# Editing a nanobody against a Hedgehog N-terminal signalling domain-containing protein

Target, a Hedgehog N-terminal signalling domain-containing protein from unclassified Microviridae: MYTVQFKDGVPTNTLENVMRMYMYILSYIHFTIFNKYMVITSTTDGKHGRNSLHYKGLAIDIRTKDKSAMQVNQFVNFVKFHFDKTLDVVLEKDHIHVEYDPK

Starting nanobody: QVQLQESGGGLVQAGGSLRLSCAASERLTLIFAIGWFRQAPGREREFLAQINLLNGRTYYAESVKDRTTISRDNAKNTVYLEMNNLNADDTGIYFCAAKIFPPPSPRGNYDYWGQGTQVTVSS

Structure prediction before any mutation:
Amino acid sequence: MYTVQFKDGVPTNTLENVMRMYMYILSYIHFTIFNKYMVITSTTDGKHGRNSLHYKGLAIDIRTKDKSAMQVNQFVNFVKFHFDKTLDVVLEKDHIHVEYDPK
Amino acid sequence: QVQLQESGGGLVQAGGSLRLSCAASERLTLIFAIGWFRQAPGREREFLAQINLLNGRTYYAESVKDRTTISRDNAKNTVYLEMNNLNADDTGIYFCAAKIFPPPSPRGNYDYWGQGTQVTVSS
């Protein structure tokens, strides 16, 4: 399990246990693909939609700015494939949004 | 569920080379790693090589690393094992195996195994 980093000011202990478990699994996949530590840019903080799973501790945003588009797509596709029943993954302009929303 | 099929085995002269193929039923970019093993008669299964399919990193057993290459072709969903300078001790059944998902440790178990292909080295 690899180290997860948090951007300054991001709450580090407000995630529900299930989302925290996925965060650590994602950090291993992230390090394998990018050879860089995963940086969380949002948990329960920030301004999101009214019903956002961020506010419930069930979502994280992952930094993308220092990564190639090819490797970012590889990460997104791998995670979508292996967690298609539990995680929603959305690639946005400057981050990857991941939320626990079991189907 | 991933199916693996080895091919390229057969009879090889001592000093010769082999090139084995491991065809996967799933895109290689969705598999964590593929490794090659062999089993000689009366011996335990022996690790030979592994390629991580997320980053391309390769890892070889010390006993064969100077004459062995593992590689991949993502377009063909196939991983290859090449081995040169064969001798009688290289005779056995060669298997490929896949780690579909990253294990909790780097040395986690392989999830799926091919049926194997026989390699016989004649003296």
């Amino acid at each position: 399990m690899y180290t997860v980093q948090f951007k300054d000011g991001v709450p580090t202990n407000t995630l529900e246990n299930v989302m925290r478990m996925y965060m650590y699994i994602l950090s291993y996949i992230h390090f394998t693909i990018f050879n860089k530590y995963m940086v969380i840019t949002s948990t329960t903080d920030g301004k999101h939609g009214r019903n956002s799973l961020h506010y419930k501790g069930l979502a994280i945003d992952i930094r993308t700015k220092d990564k190639s588009a090819m490797q970012v797509n590889q990460f997104v596709n791998f995670v979508k494939f292996h967690f298609d029943k539990t995680l929603d993954v959305v690639l946005e302009k400057d981050h990857i949004h991941v939320e626990y929303d079991p189907k | 569920q991933v199916q693996l099929q080895e091919s390229g085995g057969g009879l090889v002269q001592a000093g010769g080379s082999l090139r084995l193929s491991c065809a996967a039923s799933e895109r290689l970019t969705l598999i964590f790693a593929i490794g090659w093993f062999r089993q000689a008669p009366g011996r335990e299964r022996e690790f030979l090589a592994q390629i991580n399919l997320l980053n391309g990193r390769t890892y070889y057993a010390e006993s064969v690393k100077d004459r062995t290459t593992i590689s991949r072709d993502n377009a063909k969903n196939t991983v290859y094992l090449e081995m040169n300078n064969l001798n009688a001790d290289d005779t056995g059944i060669y298997f490929c195996a896949a780690k579909i998902f990253p294990p909790p440790s780097p040395r986690g178990n392989y999830d799926y195994w091919g049926q194997g292909t026989q390699v016989t080295v004649s003296s």

Residues are numbered sequentially along each chain, so the nanobody numbers do not follow an antibody scheme. Everything said here about structure and binding was inferred by computation; none of it was observed in an experiment.

## The site and the starting contacts

The site on the target is largely greasy and aromatic. Y28, I29, T32, I33, Q74, N77, F78, F81 and H82 lie in helices, with F83 in a loop just beyond. T32, Q74 and N77 add some polarity, and H82 is the one side chain there that might carry a positive charge.

The starting nanobody met this surface with all three CDRs. In CDR1, E26 and L30 packed against F81, and the backbone of L30 hydrogen-bonded to H82. In CDR2, L54 sat against T32, I33 and F78 while its backbone hydrogen-bonded to Q74, and the side chain of N55 hydrogen-bonded to the backbone of T32. In CDR3, I100 packed on H82, F101 reached I25, I29, F78, H82 and F83, and P102 covered Y28 and F78. This was the current lead at the outset.

## I31->P + N52->Q

The first design changed I31 in CDR1, which lightly contacted the target's F78, and N52 in CDR2, which grazed T32. Introducing I31->P + N52->Q gave a large predicted decline in binding. Neither new residue could be placed reliably against the target. Proline is rigid and may have disturbed CDR1, but the two edits were not separated. The current lead stayed.

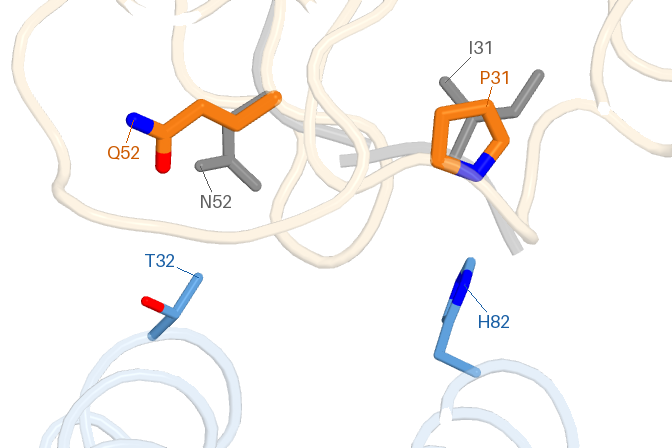
Close-up of I31->P and N52->Q, with the old side chains in gray, the new ones in orange and the target's T32 and H82 in blue. In every panel, a dashed line is a polar contact in that particular model; a bond that most other predictions lack is treated as absent in the text.

## E26->Q + L53->Q

Here E26, packed on the target's F81, and L53, a CDR2 residue at the fringe near Q74, both became glutamine. For E26->Q + L53->Q, binding to the target was predicted to be lower, and the lead was kept. Q26 kept only a faint contact with F81, Q53 stayed marginal, and the binder's F101 lost its packing on I29. The first edit removed a negative charge and the second a greasy side chain; either loss could have contributed.

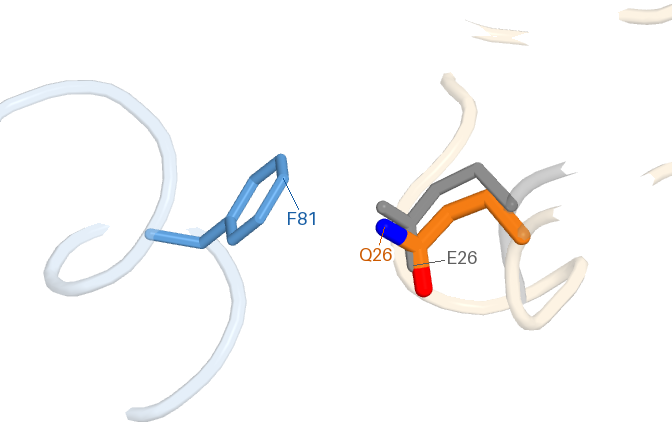
Close-up of E26->Q beside the target's F81.

## L53->Y + S105->E

The next design put a large aromatic at L53, which had only brushed Q74, and a negative charge at S105, a CDR3 residue with no steady target contact. The modelled interaction between the target and the L53->Y + S105->E variant suffered badly, so the lead did not change. Neither residue settled into a dependable position. Tyrosine's bulk may be hard to fit at the edge of CDR2, though the added charge could equally be to blame.

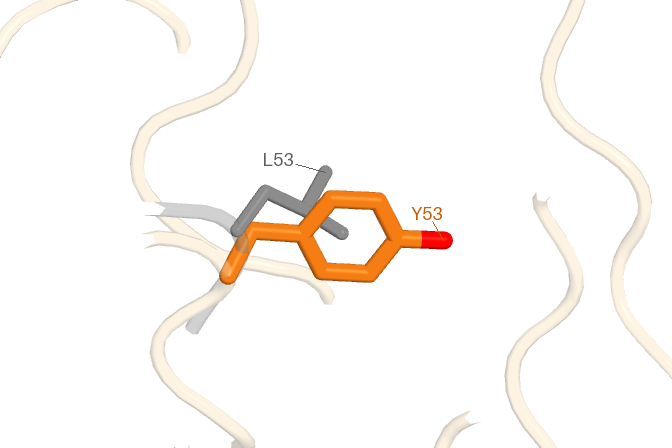
Close-up of L53->Y, where no target residue is close enough to be drawn.

## L30->K + P103->I

L30 in CDR1 packed on F81 and hydrogen-bonded to H82 through its backbone; P103 in CDR3 lightly touched Y28. The binder was changed by L30->K + P103->I, and what followed was a severe predicted impairment of binding. The lead was retained. Neither replacement had a trustworthy placement. A charged lysine is a poor match for the aromatic ring of F81, which probably accounts for part of the loss.

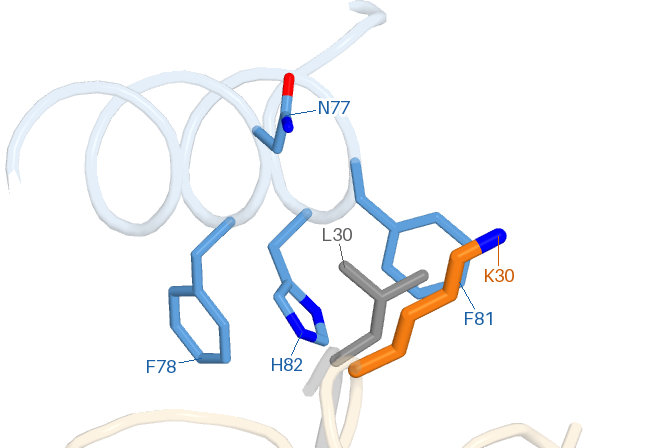
Close-up of L30->K with the target's N77, F78, F81 and H82.

## F32->T + I100->H

This design exchanged two greasy residues for more polar ones. F32 in CDR1 made light contacts with Y28, T32 and F78, and I100 in CDR3 packed on H82. The model estimated that F32->T + I100->H strongly diminished binding, leaving the lead in place. No reliable contacts remained for T32 or H100 of the binder. Losing hydrophobic surface at both positions is a likely reason, but their shares cannot be told apart.

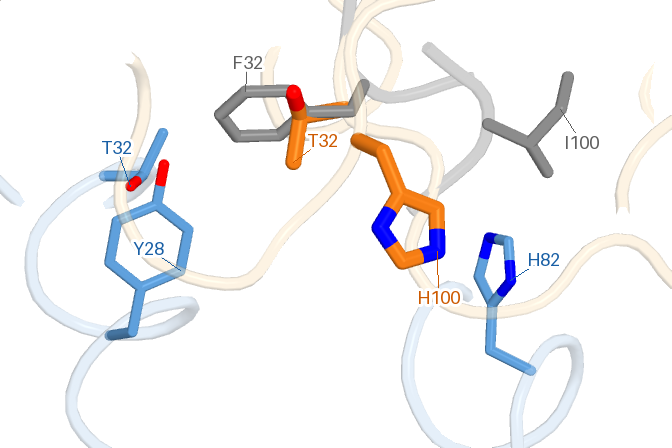
Close-up of F32->T and I100->H with the target's Y28, T32 and H82.

## F32->N + P102->T

F32 was edited again, this time to asparagine, together with P102, the CDR3 proline resting on Y28 and F78. The predicted effect of F32->N + P102->T was strongly unfavorable for binding, and the lead carried on unchanged. Neither new side chain was positioned with any certainty. Both edits put polar groups where the target offers mostly hydrophobic surface, which would be expected to cost affinity.

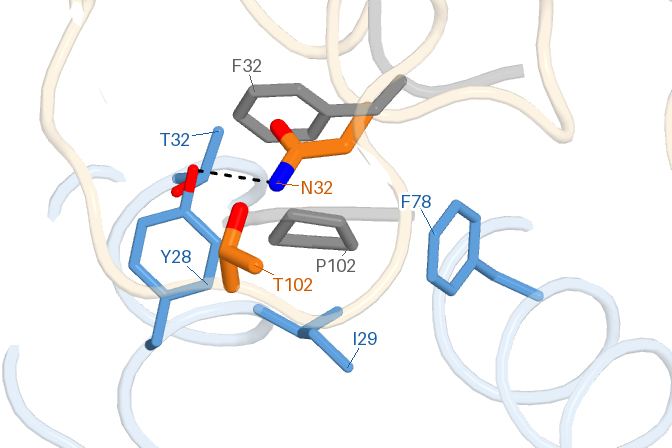
Close-up of F32->N and P102->T with the target's Y28, I29, T32 and F78.

## E26->F + N52->H

Next, E26 became an aromatic that might stack with F81, and N52, lightly touching T32, became histidine. Introducing E26->F + N52->H brought a large predicted drop in binding, and the lead stood. Yet F26 still packed on F81 and H52 still grazed T32. The visible loss was elsewhere, where F101 gave up its packing on I29. The missing negative charge at position 26 may matter, but the contacts alone do not explain so large a drop.

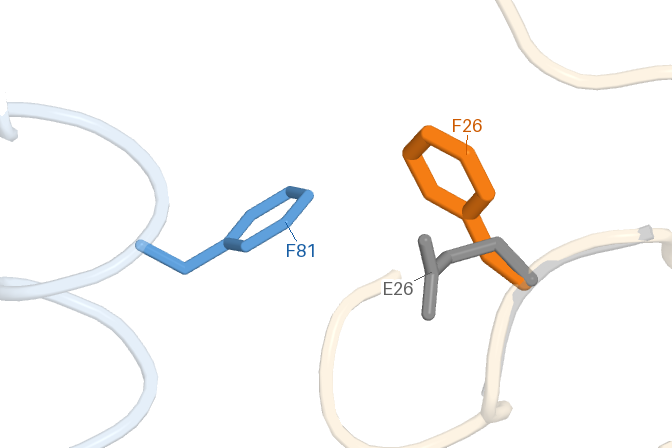
Close-up of E26->F against the target's F81.

## I31->T + F101->Y

I31 had a light contact with F78, while F101 was the broadest contact in CDR3, touching I25, I29, F78, H82 and F83. For I31->T + F101->Y, predicted binding was far lower, so neither edit was carried forward. T31 kept the light contact, but Y101 packed only on H82. P103 gained packing on Y28, evidently too little to compensate. Tyrosine's added hydroxyl is probably unwelcome in such greasy surroundings.

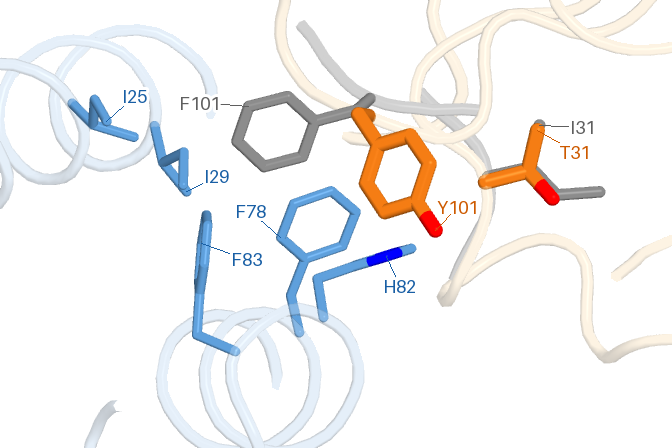
Close-up of I31->T and F101->Y with the target's I25, I29, F78, H82 and F83.

## L54->E + P104->N

L54 was the main CDR2 anchor, packed on T32, I33 and F78 with a backbone hydrogen bond to Q74. P104 in CDR3 had no steady target contact. The interaction between the target and the L54->E + P104->N variant was predicted to suffer greatly, and the lead remained. Neither residue was confidently placed. Putting a negative charge against I33 and F78 is the simplest explanation, although P104->N was never tried alone.

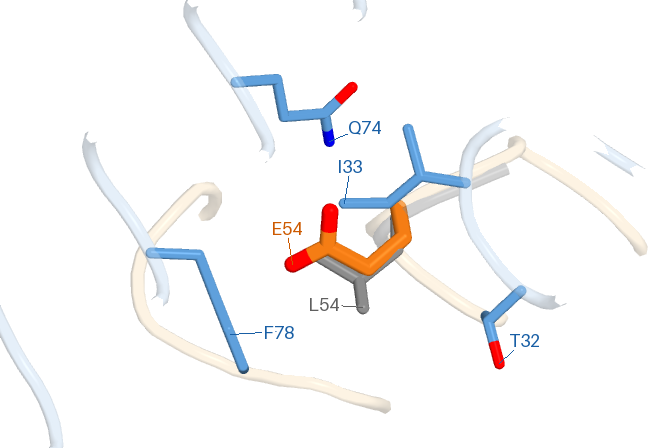
Close-up of L54->E, laid onto the earlier design's pose, with the target's T32, I33, Q74 and F78.

## T29->S + L30->A

This design trimmed two neighbours in CDR1: T29, which lightly touched F78, and L30, packed on F81. The binder was changed by T29->S + L30->A, and a large predicted impairment of binding followed. The lead was kept. All the named contacts survived, including the backbone hydrogen bond from position 30 to H82. Alanine is much smaller than leucine, so it presumably buried less hydrophobic surface even while still touching F81.

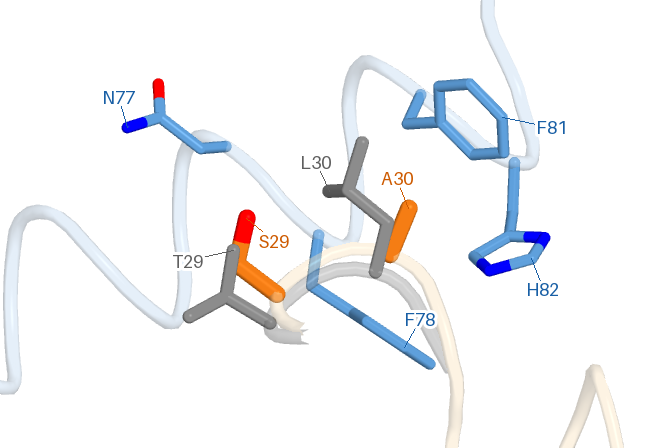
Close-up of T29->S and L30->A with the target's N77, F78, F81 and H82.

## L30->S + N52->S

Serine then went in at both L30 and N52, the latter still only grazing T32. The model estimated that L30->S + N52->S greatly weakened binding, and the lead did not move. As with alanine, S30 still packed on F81, its backbone still bonded to H82, and S52 kept its light touch. The contact list therefore does not account for the loss. A small, polar side chain at position 30 is the likelier weakness.

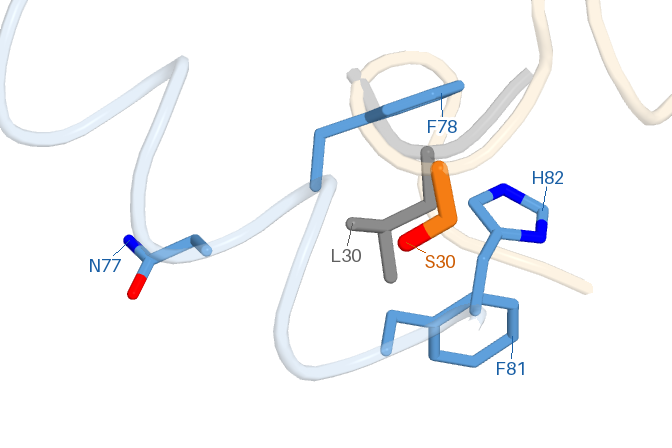
Close-up of L30->S with the target's N77, F78, F81 and H82.

## E26->M + L53->Y

E26 was now replaced by a flexible, greasy methionine, and L53 again by tyrosine. The predicted effect of E26->M + L53->Y was heavily unfavorable for binding, so the lead survived. Neither side chain could be located with assurance, and E26's packing on F81 was no longer supported. Loss of the negative charge at 26 and excess bulk at 53 are both plausible causes, and the pairing leaves them tangled.

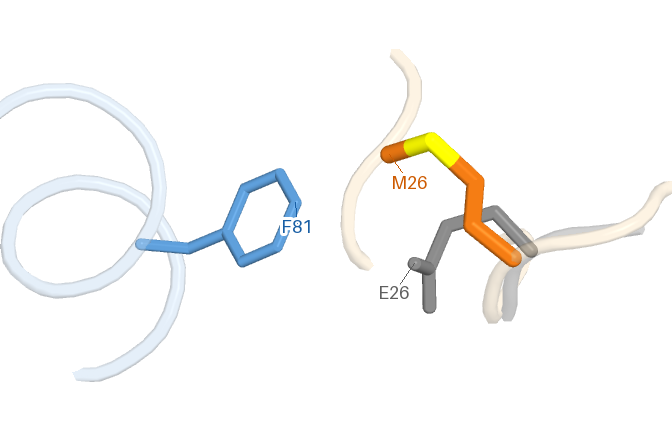
Close-up of E26->M near the target's F81.

## L53->G + P104->S

This design stripped the side chain from L53 and replaced P104 with serine. Introducing L53->G + P104->S produced a steep predicted decline in binding, and the lead was unchanged. G53 still sat lightly by Q74, and S104 made no steady contact, just like the proline before it. Nothing in the contacts explains the result. Both edits could make their loops more flexible, which is a possible cost but not a demonstrated one.

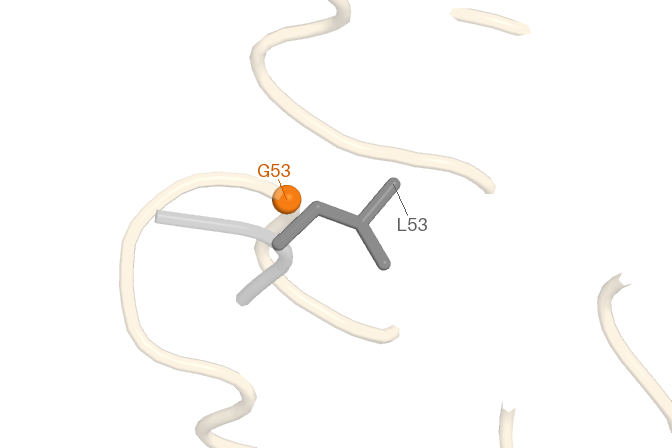
Close-up of L53->G, where no target residue is close enough to be drawn.

## L30->F + F101->N

Here an aromatic arrived in CDR1 as one left CDR3: L30 became phenylalanine and F101 became asparagine. For L30->F + F101->N, predicted binding was about the same, and the lead stayed as it was. F30 packed on both N77 and F81 and kept the backbone bond to H82, and F32 gained packing on F78. N101, however, barely reached H82. The new aromatic contacts may have offset the loss at 101, though the pair does not prove it.

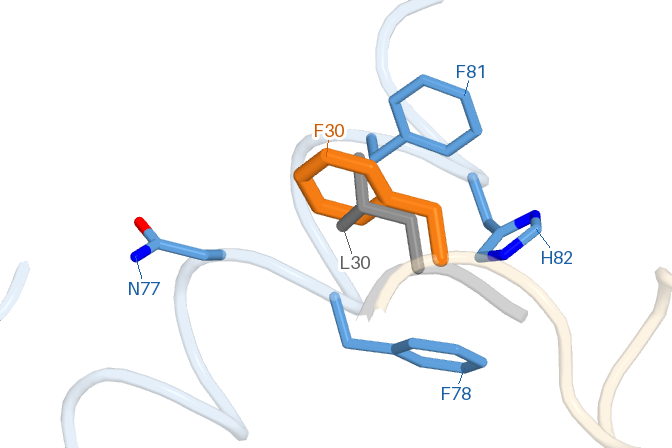
Close-up of L30->F with the target's N77, F78, F81 and H82.

## I100->W + P103->M

Two CDR3 residues grew larger in this design: I100, packed on H82, and P103, which had only grazed Y28. The interaction between the target and the I100->W + P103->M variant was predicted to benefit, and this design became the current lead. W100 covered F81 as well as H82, M103 packed on I25, and F32 now packed on F78, while F101 let go of I25. A broad aromatic suits F81 and H82, and methionine adds greasy surface, so either edit may have helped.

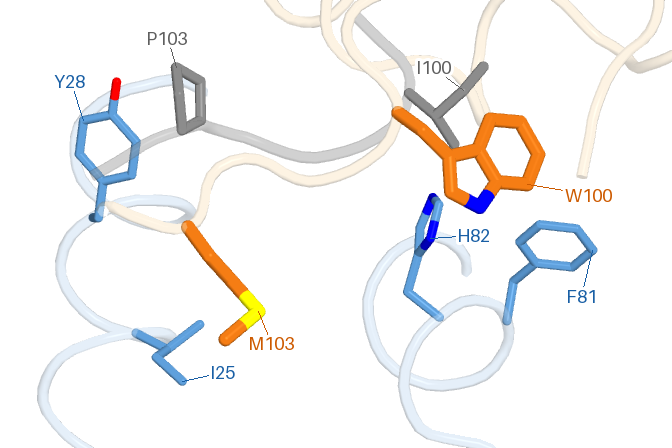
Close-up of I100->W and P103->M with the target's I25, Y28, F81 and H82.

## L30->M + L54->Y

Starting from the new lead, this design changed two leucine anchors: L30, on F81 with its backbone bonded to H82, and L54, on T32, I33 and F78 with its backbone bonded to Q74. The model estimated that L30->M + L54->Y sharply reduced binding, so the lead was kept. Neither replacement had a dependable placement. Tyrosine is bulkier and more polar than leucine, which may not suit the L54 site, but the edits cannot be separated.

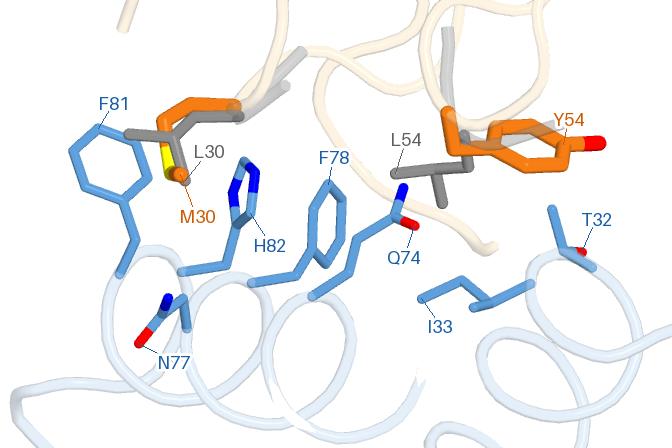
Close-up of L30->M and L54->Y with the target's T32, I33, Q74, N77, F78, F81 and H82.

## T29->A + F101->L

Next, T29, still light against F78, became alanine, and F101, whose firm packing in this lead was limited to H82, became leucine. The predicted effect of T29->A + F101->L was favorable for binding, and both edits were carried forward in a new current lead. L101 packed on F78, H82 and F83, and A29 kept its light contact, while P102 lost its packing on F78. Leucine, smaller than phenylalanine but still greasy, perhaps fitted this surface better.

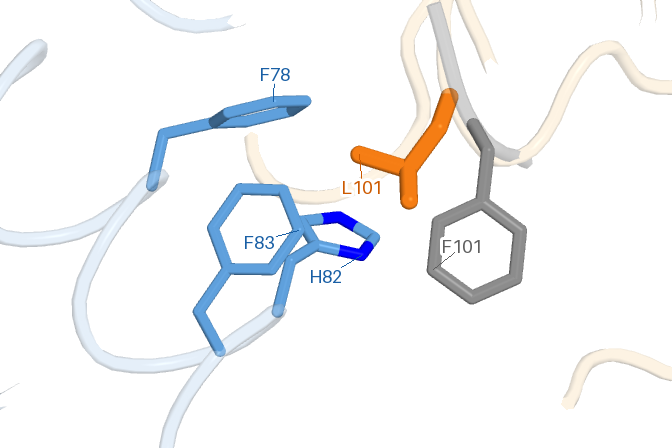
Close-up of F101->L with the target's F78, H82 and F83.

## A29->Y + P102->I

This design enlarged A29, which lightly touched F78, and swapped P102, packed on Y28 and I29, for isoleucine. Introducing A29->Y + P102->I gave a predicted decline in binding, and the lead was kept. I102 actually gained packing on I25 while holding Y28 and I29, and Y29 stayed light on F78. The contacts therefore do not explain the loss. Tyrosine's bulk at 29 or the loss of proline's rigidity at 102 could be responsible.

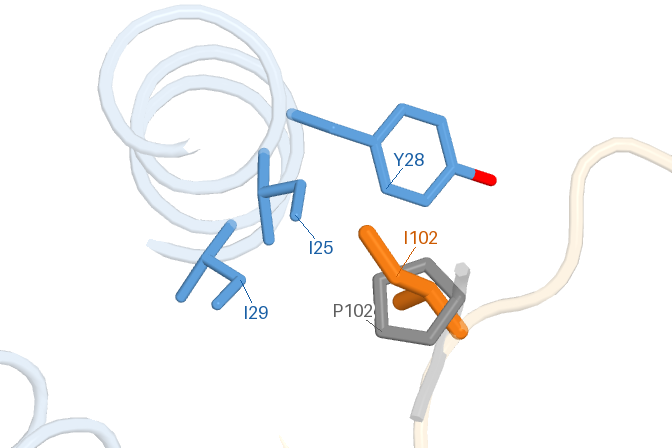
Close-up of P102->I with the target's I25, Y28 and I29.

## The best design

The overall best was the lead carrying I100->W, P103->M, T29->A and F101->L, with predicted binding far better than that of the starting nanobody.

Final nanobody: QVQLQESGGGLVQAGGSLRLSCAASERLALIFAIGWFRQAPGREREFLAQINLLNGRTYYAESVKDRTTISRDNAKNTVYLEMNNLNADDTGIYFCAAKWLPMPSPRGNYDYWGQGTQVTVSS

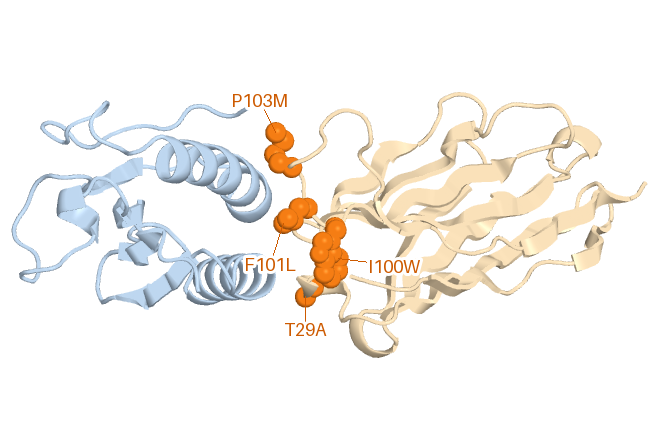
The whole final complex, with the target in pale blue, the binder in pale orange and the side chains that differ from the start as orange spheres.

## What this target wants from a binder

The predictions favor a greasy, well-fitted surface held by a few backbone and side-chain hydrogen bonds. In CDR3, they favor a broad aromatic at 100, where tryptophan covers F81 and H82, and a compact hydrophobic at 101, where leucine meets F78, H82 and F83. Methionine at 103 arrived with the tryptophan, and alanine at 29 with the leucine, so their separate value is unknown. Proline looks the safest choice at 102, since threonine and isoleucine both appeared in weaker designs, each alongside another edit.

In CDR1, position 30 wants a sizeable hydrophobic side chain against F81. Leucine served best; phenylalanine held level in a pair, while lysine, alanine, serine and methionine all came with large predicted losses. The backbone bond to H82 survived alanine and serine, so that bond alone is not enough. F32 is best left aromatic, facing T32 and F78. E26 is best left as glutamate: glutamine, phenylalanine and methionine all accompanied losses, and what they share is the missing negative charge.

In CDR2, L54 should stay leucine, packed on T32, I33 and F78 with its backbone bonded to Q74. N55, whose side chain bonds to the backbone of T32, was never edited, so its importance is inferred from its contact alone. N52 and L53 touch little, yet every design that changed them was predicted to be weaker. Their partners may share the blame, but leaving both alone is the cautious course.

What to avoid, E26 aside, is new charge or extra polarity against the F78 and F81 surface, along with shrinking the leucine at 30. A longer contact list is no guarantee either: some designs kept or gained contacts and were still predicted to bind less well.